The target is ferrous iron transport protein A from Synergistota, or possibly one domain of it. The site lies where its N-terminal stretch meets nearby loops and helices, and the binder is an antibody Fv, with residues numbered sequentially along each chain.

Target: MATMLCSLTDGQTAKIVELPQGMSGRRLEALGLRPGKVVTKVSGMPFCGPITVILDGRQIAIGHGICRKVAVEPLAGRKAP

Starting design: VH: QVQLQESGPGLVKPSETLSLTCTVSGFIDSDAAFHWVRQAPGKGLEWLGVIDYEGWTRYNTPFTSRLTISVDTSKNQFSLKLSSVTAADTAVYYCARDDGTWFEHWGQGTLVTVSS VL: EIVLTQSPDFQSVTPKEKVTITCRASQSVDKIFHWYQQKPDQSPKLLIKHVSELHSGIPSRFSGSGSGTDFTLTINSLEAEDAATYYCQQAYTLPLTFGQGTKLEIK

Computed backbone of the complex, before any changes:
């Protein structure tokens, strides 16, 4: 079941399904987010300001207004230690 | 302080289009999103959809064929159009600002009655 | 879609009593779960966000608990002004959904 990036909980891993079009999508692509990439949420309350994710070993911050528009598929069996 | 106010006709005939506007005043956050929620008399709350200032929308599944939500950024207004209405669409309609998955700011609501 | 089922639908209560309202989700919503109060002819009012965080200005007699699929709203010592309908809400996934409501009346 696909959900939104802003709905992930700390430690949850998900695959990017879809980016929004326009400037929001271009910003995410500049940070290396693309469909098929796997991210892990590090911190940030859902829908409350920026969240931090790990992408390819790097921590990146994603703003509230953008993360609600990114579709993701949570990956089963991946949990925070 | 943000304030929301719904406006539009209170009576709509069956099969016609219900049209409402939410006017937002006070603090403007360009990253904000706004939701429409309705409540039939004596019933619970029903989420209709969401829009943001970029025009990004999502609609509740039963309404995808009849519902259009739009934004006029120059007037800071969000509009709802619901086509082909029936008596089942009689409700109080609210707009609400997305405050981090919860709704802290609501309009006062406007009753729309669908009747011949 | 995630269905939220509240219990009870209706309860008549005496002031000063402890009131418990439950909400069960059809699948996990983690902690992306909120409670609202609605009095007649008024818009819903946010009470508790993220399961247990009391919203600013809400009396401390209100509290929330739970996780995943089972959540509880508690009013520790009911006041007459607490007569209202209470709704739970999840925002873990779209579409956003609300419980069917629990109406509390005094005596």
């Amino acid at each position: 079941m696909a959900t939104m990036l802003c709905s992930l909980t700390d430690g949850q891993t998900a695959k990017i399904v879809e980016l929004p079009q326009g400037m929001s999508g271009r910003r995410l692509e500049a940070l290396g987010l693309r469909p098929g990439k796997v991210v892990t949420k590090v911190s940030g309350m859902p829908f409350c300001g920026p969240i931090t994710v790990i992408l390819d070993g790097r921590q990146i911050a994603i703003g509230h207004g953008i993360c609600r528009k990114v579709a993701v598929e949570p990956l089963a069996g991946r949990k925070a230690p | 302080q943000v304030q929301l106010q719904e406006s539009g006709p209170g009576l709509v005939k069956p099969s016609e289009t219900l049209s409402l506007t939410c006017t937002v005043s006070g603090f403007i956050d360009s990253d904000a999103a706004f939701h429409w929620v309705r409540q039939a008399p004596g019933k619970g709350l029903e989420w209709l959809g969401v829009i943001d200032y970029e025009g990004w929308t999502r609609y509740n599944t039963p309404f995808t064929s009849r519902l259009t939500i739009s934004v006029d950024t120059s007037k800071n207004q969000f509009s709802l159009k619901l086509s082909s209405v029936t008596a089942a669409d009689t409700a109080v309609y609210y707009c609400a600002r997305d405050d981090g998955t919860w709704f802290e700011h609501w309009g006062q609501g406007t009753l729309v009655t669908v009747s011949s | 879609e995630i269905v939220l089922t509240q219990s009870p639908d209706f309860q008549s209560v005496t002031p000063k009593e402890k009131v418990t309202i439950t909400c069960r989700a059809s699948q996990s919503v983690d902690k992306i779960f909120h409670w609202y109060q609605q009095k007649p002819d008024q818009s819903p009012k946010l009470l508790i966000k993220h399961v247990s965080e009391l919203h600013s200005g809400i009396p401390s007699r209100f509290s929330g608990s739970g996780s995943g699929t089972d959540f509880t709203l508690t009013i520790n010592s009911l006041e007459a002004e607490d007569a209202a309908t209470y709704y739970c809400q999840q925002a873990y996934t779209l579409p956003l959904t609300f419980g069917q409501g629990t109406k509390l009346e005094i005596k």

At the start, VH Asp52, Glu54 and Trp56 gather around target Lys69, while VH Asp31 and Ala33 meet target Arg68. VH Thr101 rests against target Phe47, and the backbone of VL Tyr92 hydrogen-bonds to target Thr3. Every structure here, and every gain, loss or tie, is computed rather than measured. Each trial modifies the best design so far, called the parent.

Trial 1 makes the swap VH Trp102Tyr in CDR-H3, where the tryptophan grazes target Cys48. Predicted binding is essentially unchanged, and the parent stays. The tyrosine finds no lasting contact, but there seems to be little to lose here.

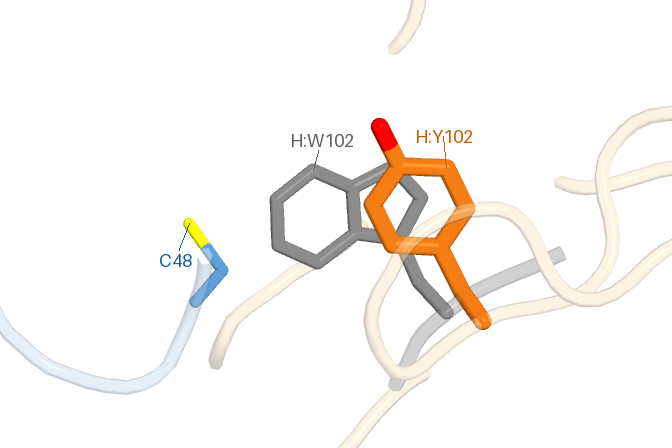
VH Trp102Tyr beside target Cys48, with the old side chain gray, the new one orange and the target blue. Dashes in these pictures mark polar contacts in a single prediction; the description keeps to bonds found in a majority of the models.

Trial 2 is VH Asp31Asn in CDR-H1. The aspartate lies against target Gly65 and hydrogen-bonds through its backbone to target Arg68. The variant scores about level with the parent and is not kept. Asparagine preserves both contacts, suggesting that neither needs the negative charge.

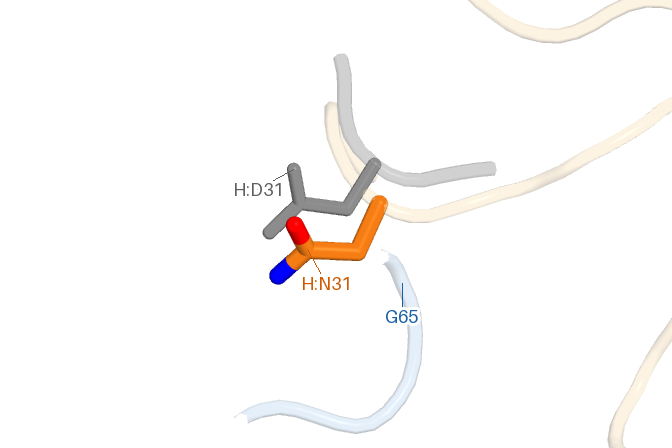
VH Asp31Asn beside target Gly65.

Trial 3 combines VH Asp31Glu/Glu54Ile/Asp98Glu. Asp31 has the contacts just described, Glu54 hydrogen-bonds to target Ser24 and forms a salt bridge with Lys69, and Asp98 brushes target His64. The combination comes out behind in the prediction. The Fv sits differently: VH Glu31 grazes target Ser24, VH Ile54 has no stable partner, and VH Glu98 pairs with target Arg26. Losing the polar contacts of VH Glu54 is a plausible cost, though no variant isolates it.

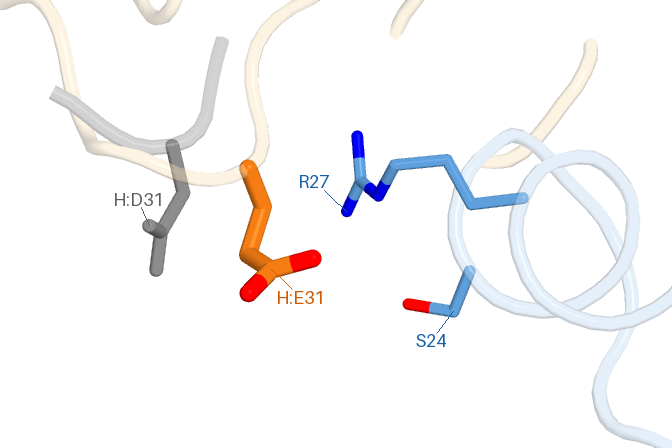
VH Asp31Glu near target Ser24 and Arg27, with the parent laid onto the new pose.

Trial 4 takes VH Asp31Glu alone, again beside target Gly65 and Arg68. The calculation has no real preference, so the parent stands. Glutamate keeps both contacts and adds a hydrogen bond to the Gly65 backbone. The previous loss therefore probably arises from the other swaps or from the combination.

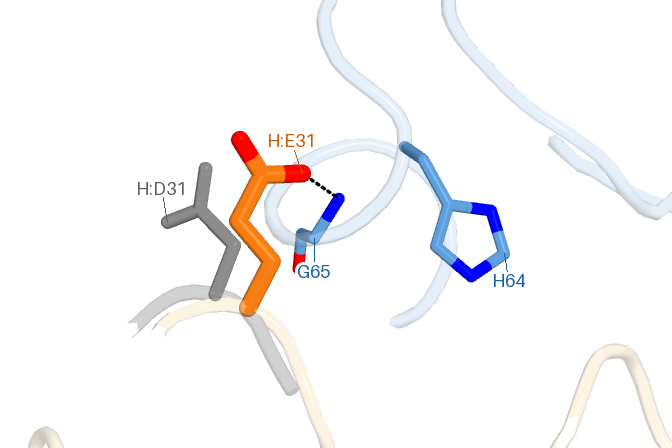
VH Asp31Glu with target His64 and Gly65.

Trial 5 joins VH Asp52Glu to VL His50Tyr/Thr93Asn. VH Asp52 forms a salt bridge with target Lys69, VL His50 skims target Pro46, and VL Thr93 skims target Met1, Ala2 and Thr3. Predicted binding is sharply reduced. The Fv cannot be placed reliably, so its new contacts are unknown. A longer acid might misalign the salt bridge, but either VL swap could also be responsible.

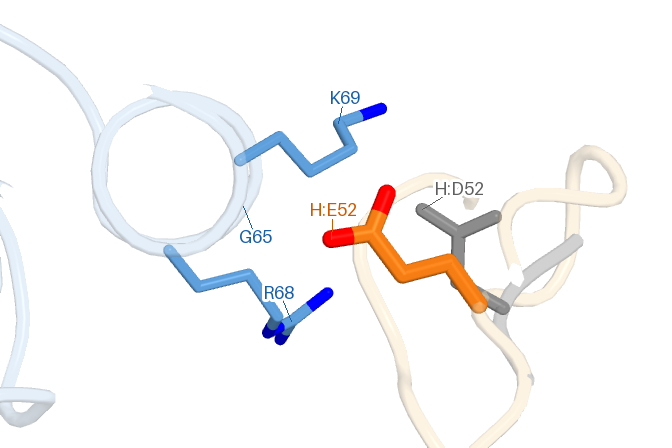
VH Asp52Glu near target Gly65, Arg68 and Lys69, with the variant laid onto the parent's pose.

Trial 6 is VH Glu54Asp/Trp56Leu/Asp98Ala. Glu54 engages target Ser24 and Lys69, Trp56 leans on that same lysine, and Asp98 lightly meets target His64. The variant scores far below the parent. No trustworthy pose emerges. Shortening two neighbors of the lysine may undermine that patch, although the three effects cannot be separated.

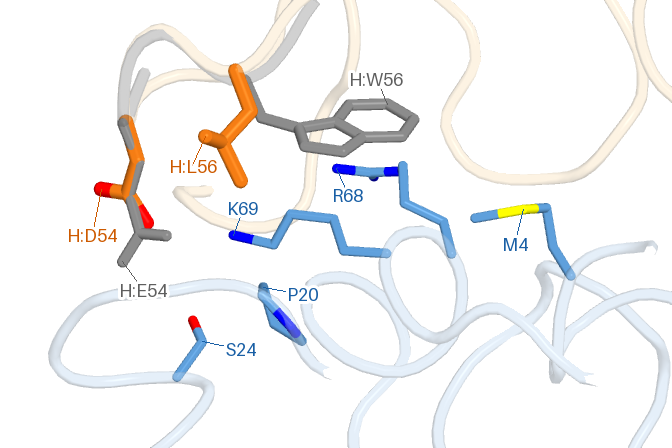
VH Glu54Asp/Trp56Leu laid onto the parent's pose, with target Met4, Pro20, Ser24, Arg68 and Lys69.

Trial 7 introduces VH Ala32Tyr, where alanine just reaches target Arg68. The prediction is roughly a tie, and the parent is retained. The ring also only grazes the arginine, while VH Asp31 loses its packing against target Gly65. The added bulk apparently finds no useful surface.

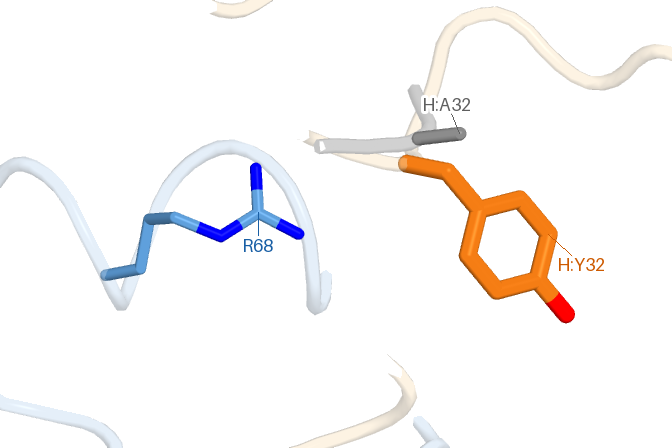
VH Ala32Tyr beside target Arg68.

Trial 8 makes VL Leu94Tyr in CDR-L3, where leucine has no consistent target contact. The variant comes out ahead in the prediction and becomes the parent. Tyrosine packs against target Met4 and hydrogen-bonds to the backbone of target Arg68. Aromatic rings pair well with methionine, and a ring tipped with a hydroxyl probably lets one residue serve both partners.

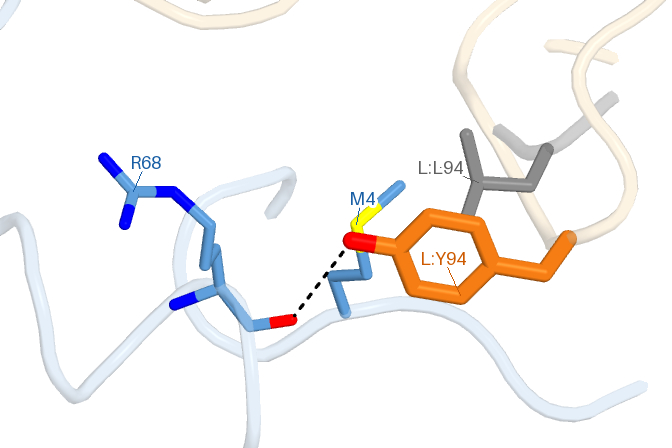
VL Leu94Tyr with target Met4 and Arg68.

Trial 9 is VL Thr93Ser. In the new parent, this threonine hydrogen-bonds to the backbone of target Ala2. Predicted binding stays about the same, and threonine remains. Serine makes the same bond, so the methyl group seems dispensable.

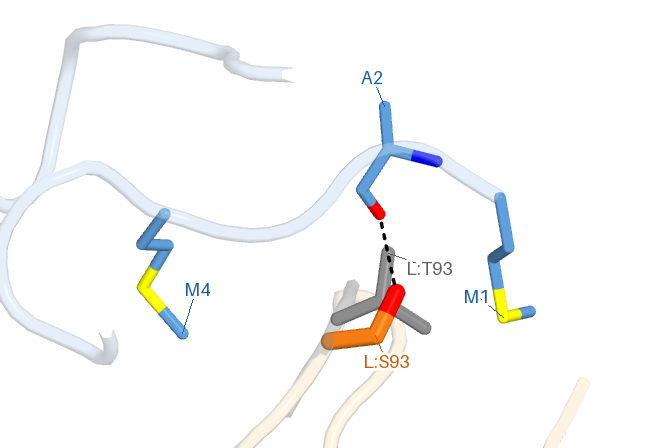
VL Thr93Ser with target Met1, Ala2 and Met4.

Trial 10 pairs VH Glu54Asp with VL Asp30Ser/Tyr94Leu. VH Glu54 holds target Ser24 and Lys69, VL Asp30 brushes target Thr9 and Gln12, and VL Tyr94 spans target Met4 and Arg68. The calculation disfavors this set. VH Asp54 keeps both interactions, VL Ser30 grazes target Thr9, and VL Leu94 meets target Met4 without bonding to Arg68. Given trial 8, removing the tyrosine likely contributes, though the other swaps may too.

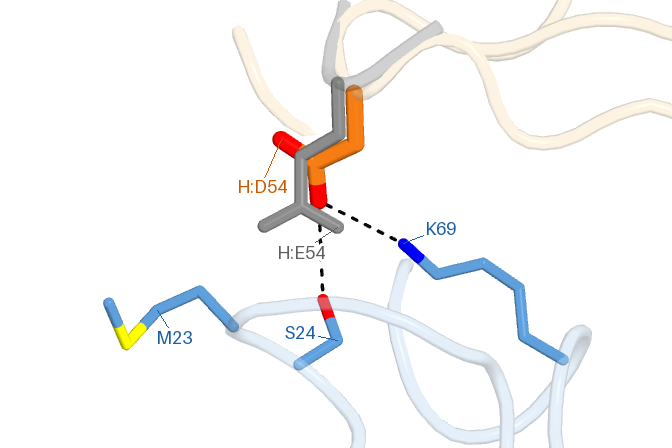
VH Glu54Asp with target Met23, Ser24 and Lys69.

Trial 11 makes VL Tyr92Arg. The tyrosine rests on target Thr3 and bonds to it through its own backbone. By the model, the variant is less likely to bind. Arginine retains that bond and adds hydrogen bonds and packing at target Ser7, but no longer rests on Thr3. The new polar contacts may not repay the loss of the ring.

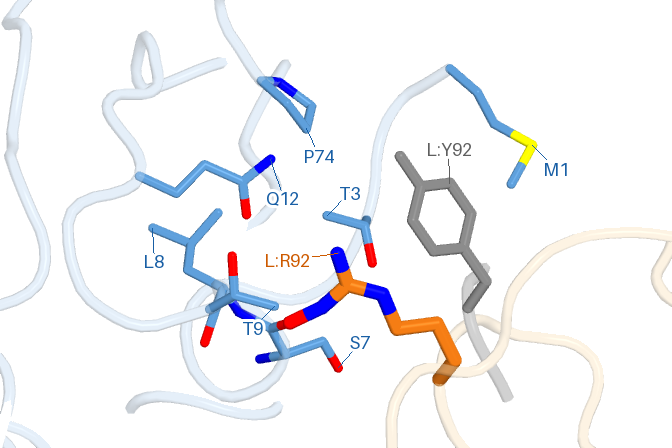
VL Tyr92Arg with target Met1, Thr3, Ser7, Leu8, Thr9, Gln12 and Pro74.

Trial 12 is VH Trp102Phe, at a tryptophan that now sits against target Cys48. The variant scores about even and is set aside. Phenylalanine only skims the cysteine, which suggests that close packing there contributes little.

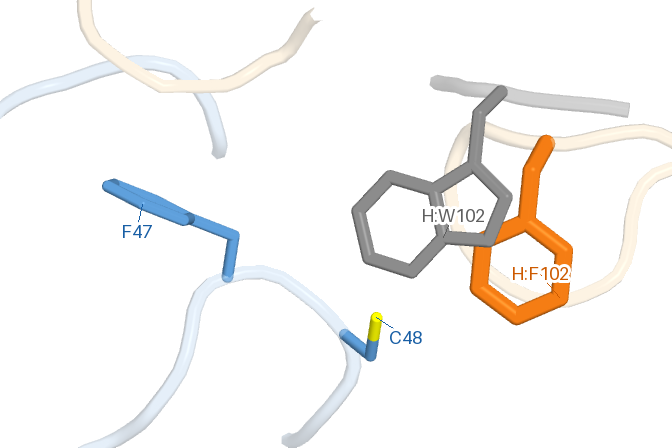
VH Trp102Phe with target Phe47 and Cys48.

Trial 13 introduces VL Thr93Asp, replacing the residue that hydrogen-bonds to the target Ala2 backbone. The calculation strongly disfavors it. Aspartate lies against target Thr3 but loses the bond, and a salt bridge between VH Arg58 and target Glu18 also disappears. Unlike threonine and serine, a charged aspartate side chain cannot donate a hydrogen bond, which may explain the difference.

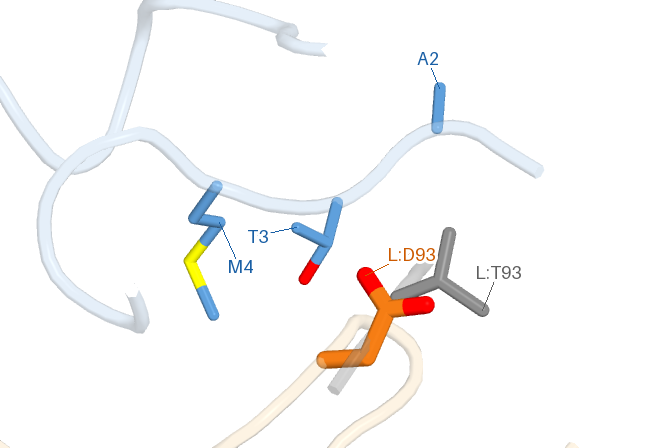
VL Thr93Asp with target Ala2, Thr3 and Met4.

Trial 14 makes VL Asp30Asn in CDR-L1, where aspartate faintly contacts target Thr9 and Gln12. Predicted binding is improved, and the swap is carried forward. Asparagine hydrogen-bonds to the backbone of target Ser7 and settles against Thr9, while VH Glu54 gains a bond to the target Ser24 backbone. The amide probably supplies a donor that the similarly sized acid lacks.

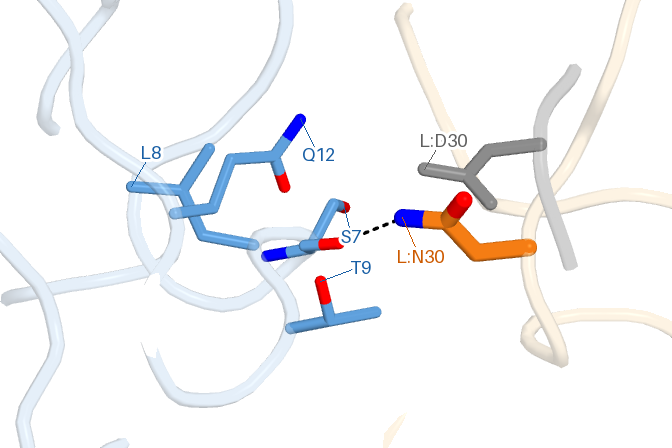
VL Asp30Asn with target Ser7, Leu8, Thr9 and Gln12.

Trial 15 combines VH Trp56Tyr/Asp98Trp with VL His50Met. In this parent, VH Trp56 covers target Pro20 and Lys69, VH Asp98 forms a salt bridge with target Arg68, and VL His50 leans on target Phe47. The variant falls far behind in the prediction. VH Tyr56 and VL Met50 keep the same partners. VH Trp98 trades the salt bridge for packing against target Met4 and Arg68, and VH Ala33 loses its packing on that arginine. The missing charge pair is a reasonable suspect, but this swap is never tested alone.

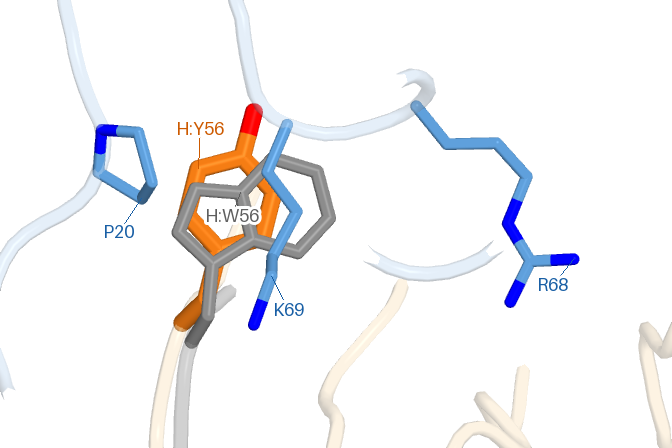
VH Trp56Tyr with target Pro20, Arg68 and Lys69.

Trial 16 is VL Gln27Val/Ala91Ser/Leu96Tyr. Gln27 lies against target Met1, Ala91 grazes target Met4 and Ser7, and Leu96 grazes target Met4. The variant scores above the parent and replaces it. Valine still meets target Met1, serine just reaches target Ser7, and tyrosine has no persistent contact. Elsewhere, VL Ile32 gains packing against target Phe47. The local contacts do not explain the gain, which may be indirect and belongs to the set.

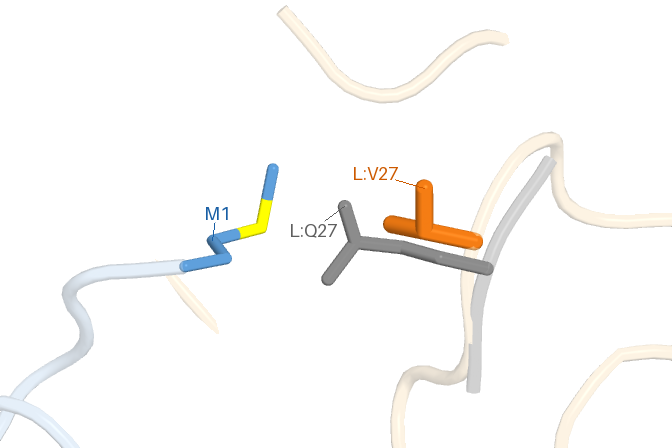
VL Gln27Val beside target Met1.

Trial 17 joins VH Gly100Tyr to VL Tyr92Phe/Tyr94Arg. VH Gly100 brushes target His64, VL Tyr92 packs and makes backbone bonds with target Thr3 and Ser7, and VL Tyr94 links target Met4 and Arg68. Predicted binding is reduced. Both VL replacements retain those contacts, and VH Tyr100 presses against target Cys48 and His64. VL Tyr96 gains packing on target Met4, while VH Trp102 loses its own on target Cys48. These contacts offer no clear cause.

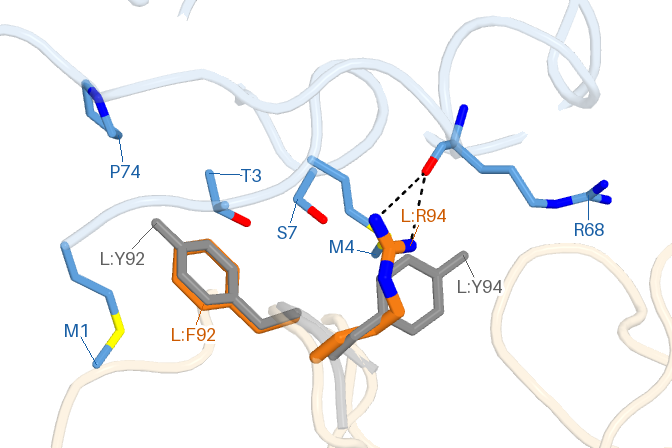
VL Tyr92Phe/Tyr94Arg with target Met1, Thr3, Met4, Ser7, Arg68 and Pro74.

Trial 18 makes VH Arg58Ser in CDR-H2, where arginine forms a salt bridge with target Glu18. The two designs come out about equal in the prediction, so arginine stays. Serine makes no lasting contact. The bridge may be worth little, as is common when water competes for both charges.

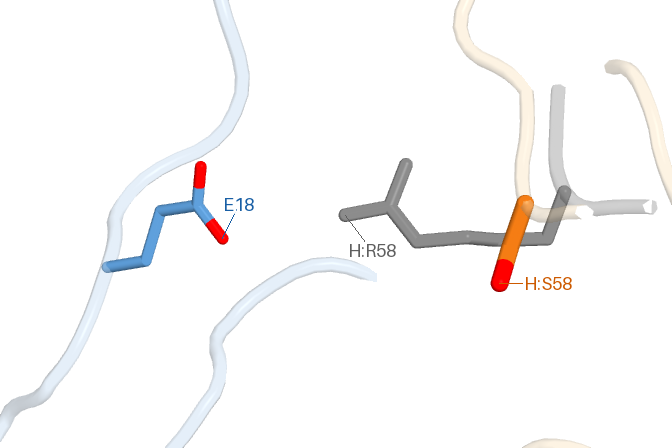
VH Arg58Ser beside target Glu18.

The best design overall comes from trial 16, and its predicted binding is greatly improved over the start, with a confidently modelled interface. It carries VL Gln27Val/Asp30Asn/Ala91Ser/Leu94Tyr/Leu96Tyr and an unchanged VH.

Final design: VH: QVQLQESGPGLVKPSETLSLTCTVSGFIDSDAAFHWVRQAPGKGLEWLGVIDYEGWTRYNTPFTSRLTISVDTSKNQFSLKLSSVTAADTAVYYCARDDGTWFEHWGQGTLVTVSS VL: EIVLTQSPDFQSVTPKEKVTITCRASVSVNKIFHWYQQKPDQSPKLLIKHVSELHSGIPSRFSGSGSGTDFTLTINSLEAEDAATYYCQQSYTYPYTFGQGTKLEIK

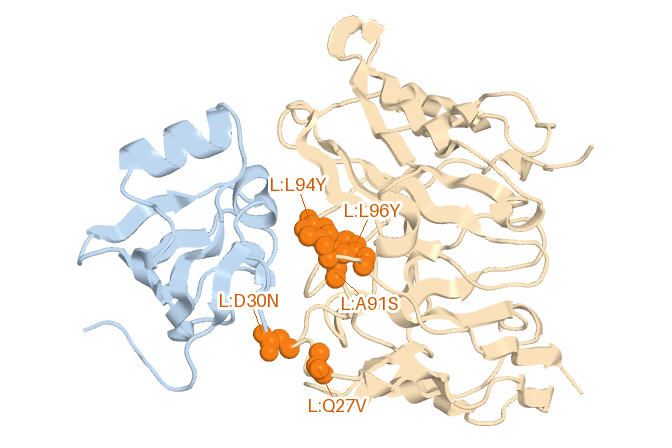
The final complex, with the target pale blue, the binder pale orange and the side chains that differ from the start as orange spheres.

The predictions favor a binder that follows the target's N-terminal stretch with side chains able to hydrogen-bond to backbone. The clearest choices are asparagine at VL 30 for target Ser7, threonine or serine at VL 93 for target Ala2, and tyrosine at VL 94 to connect target Met4 with the Arg68 backbone. They also favor keeping VL Tyr92 against target Thr3 and Ser7. VL Val27, Ser91 and Tyr96 are supported only as a group, in a design where VL Ile32 and His50 cover target Phe47.

Around target Arg68 and Lys69, the predictions favor retaining the acids VH Asp52, Glu54 and Asp98 and the ring of VH Trp56, although that evidence comes entirely from combined swaps. VH 31, 32, 58 and 102 tolerate the single swaps tried. The calculations argue against an acid at VL 93, arginine at VL 92, and reworking several residues around the target's basic patch at once.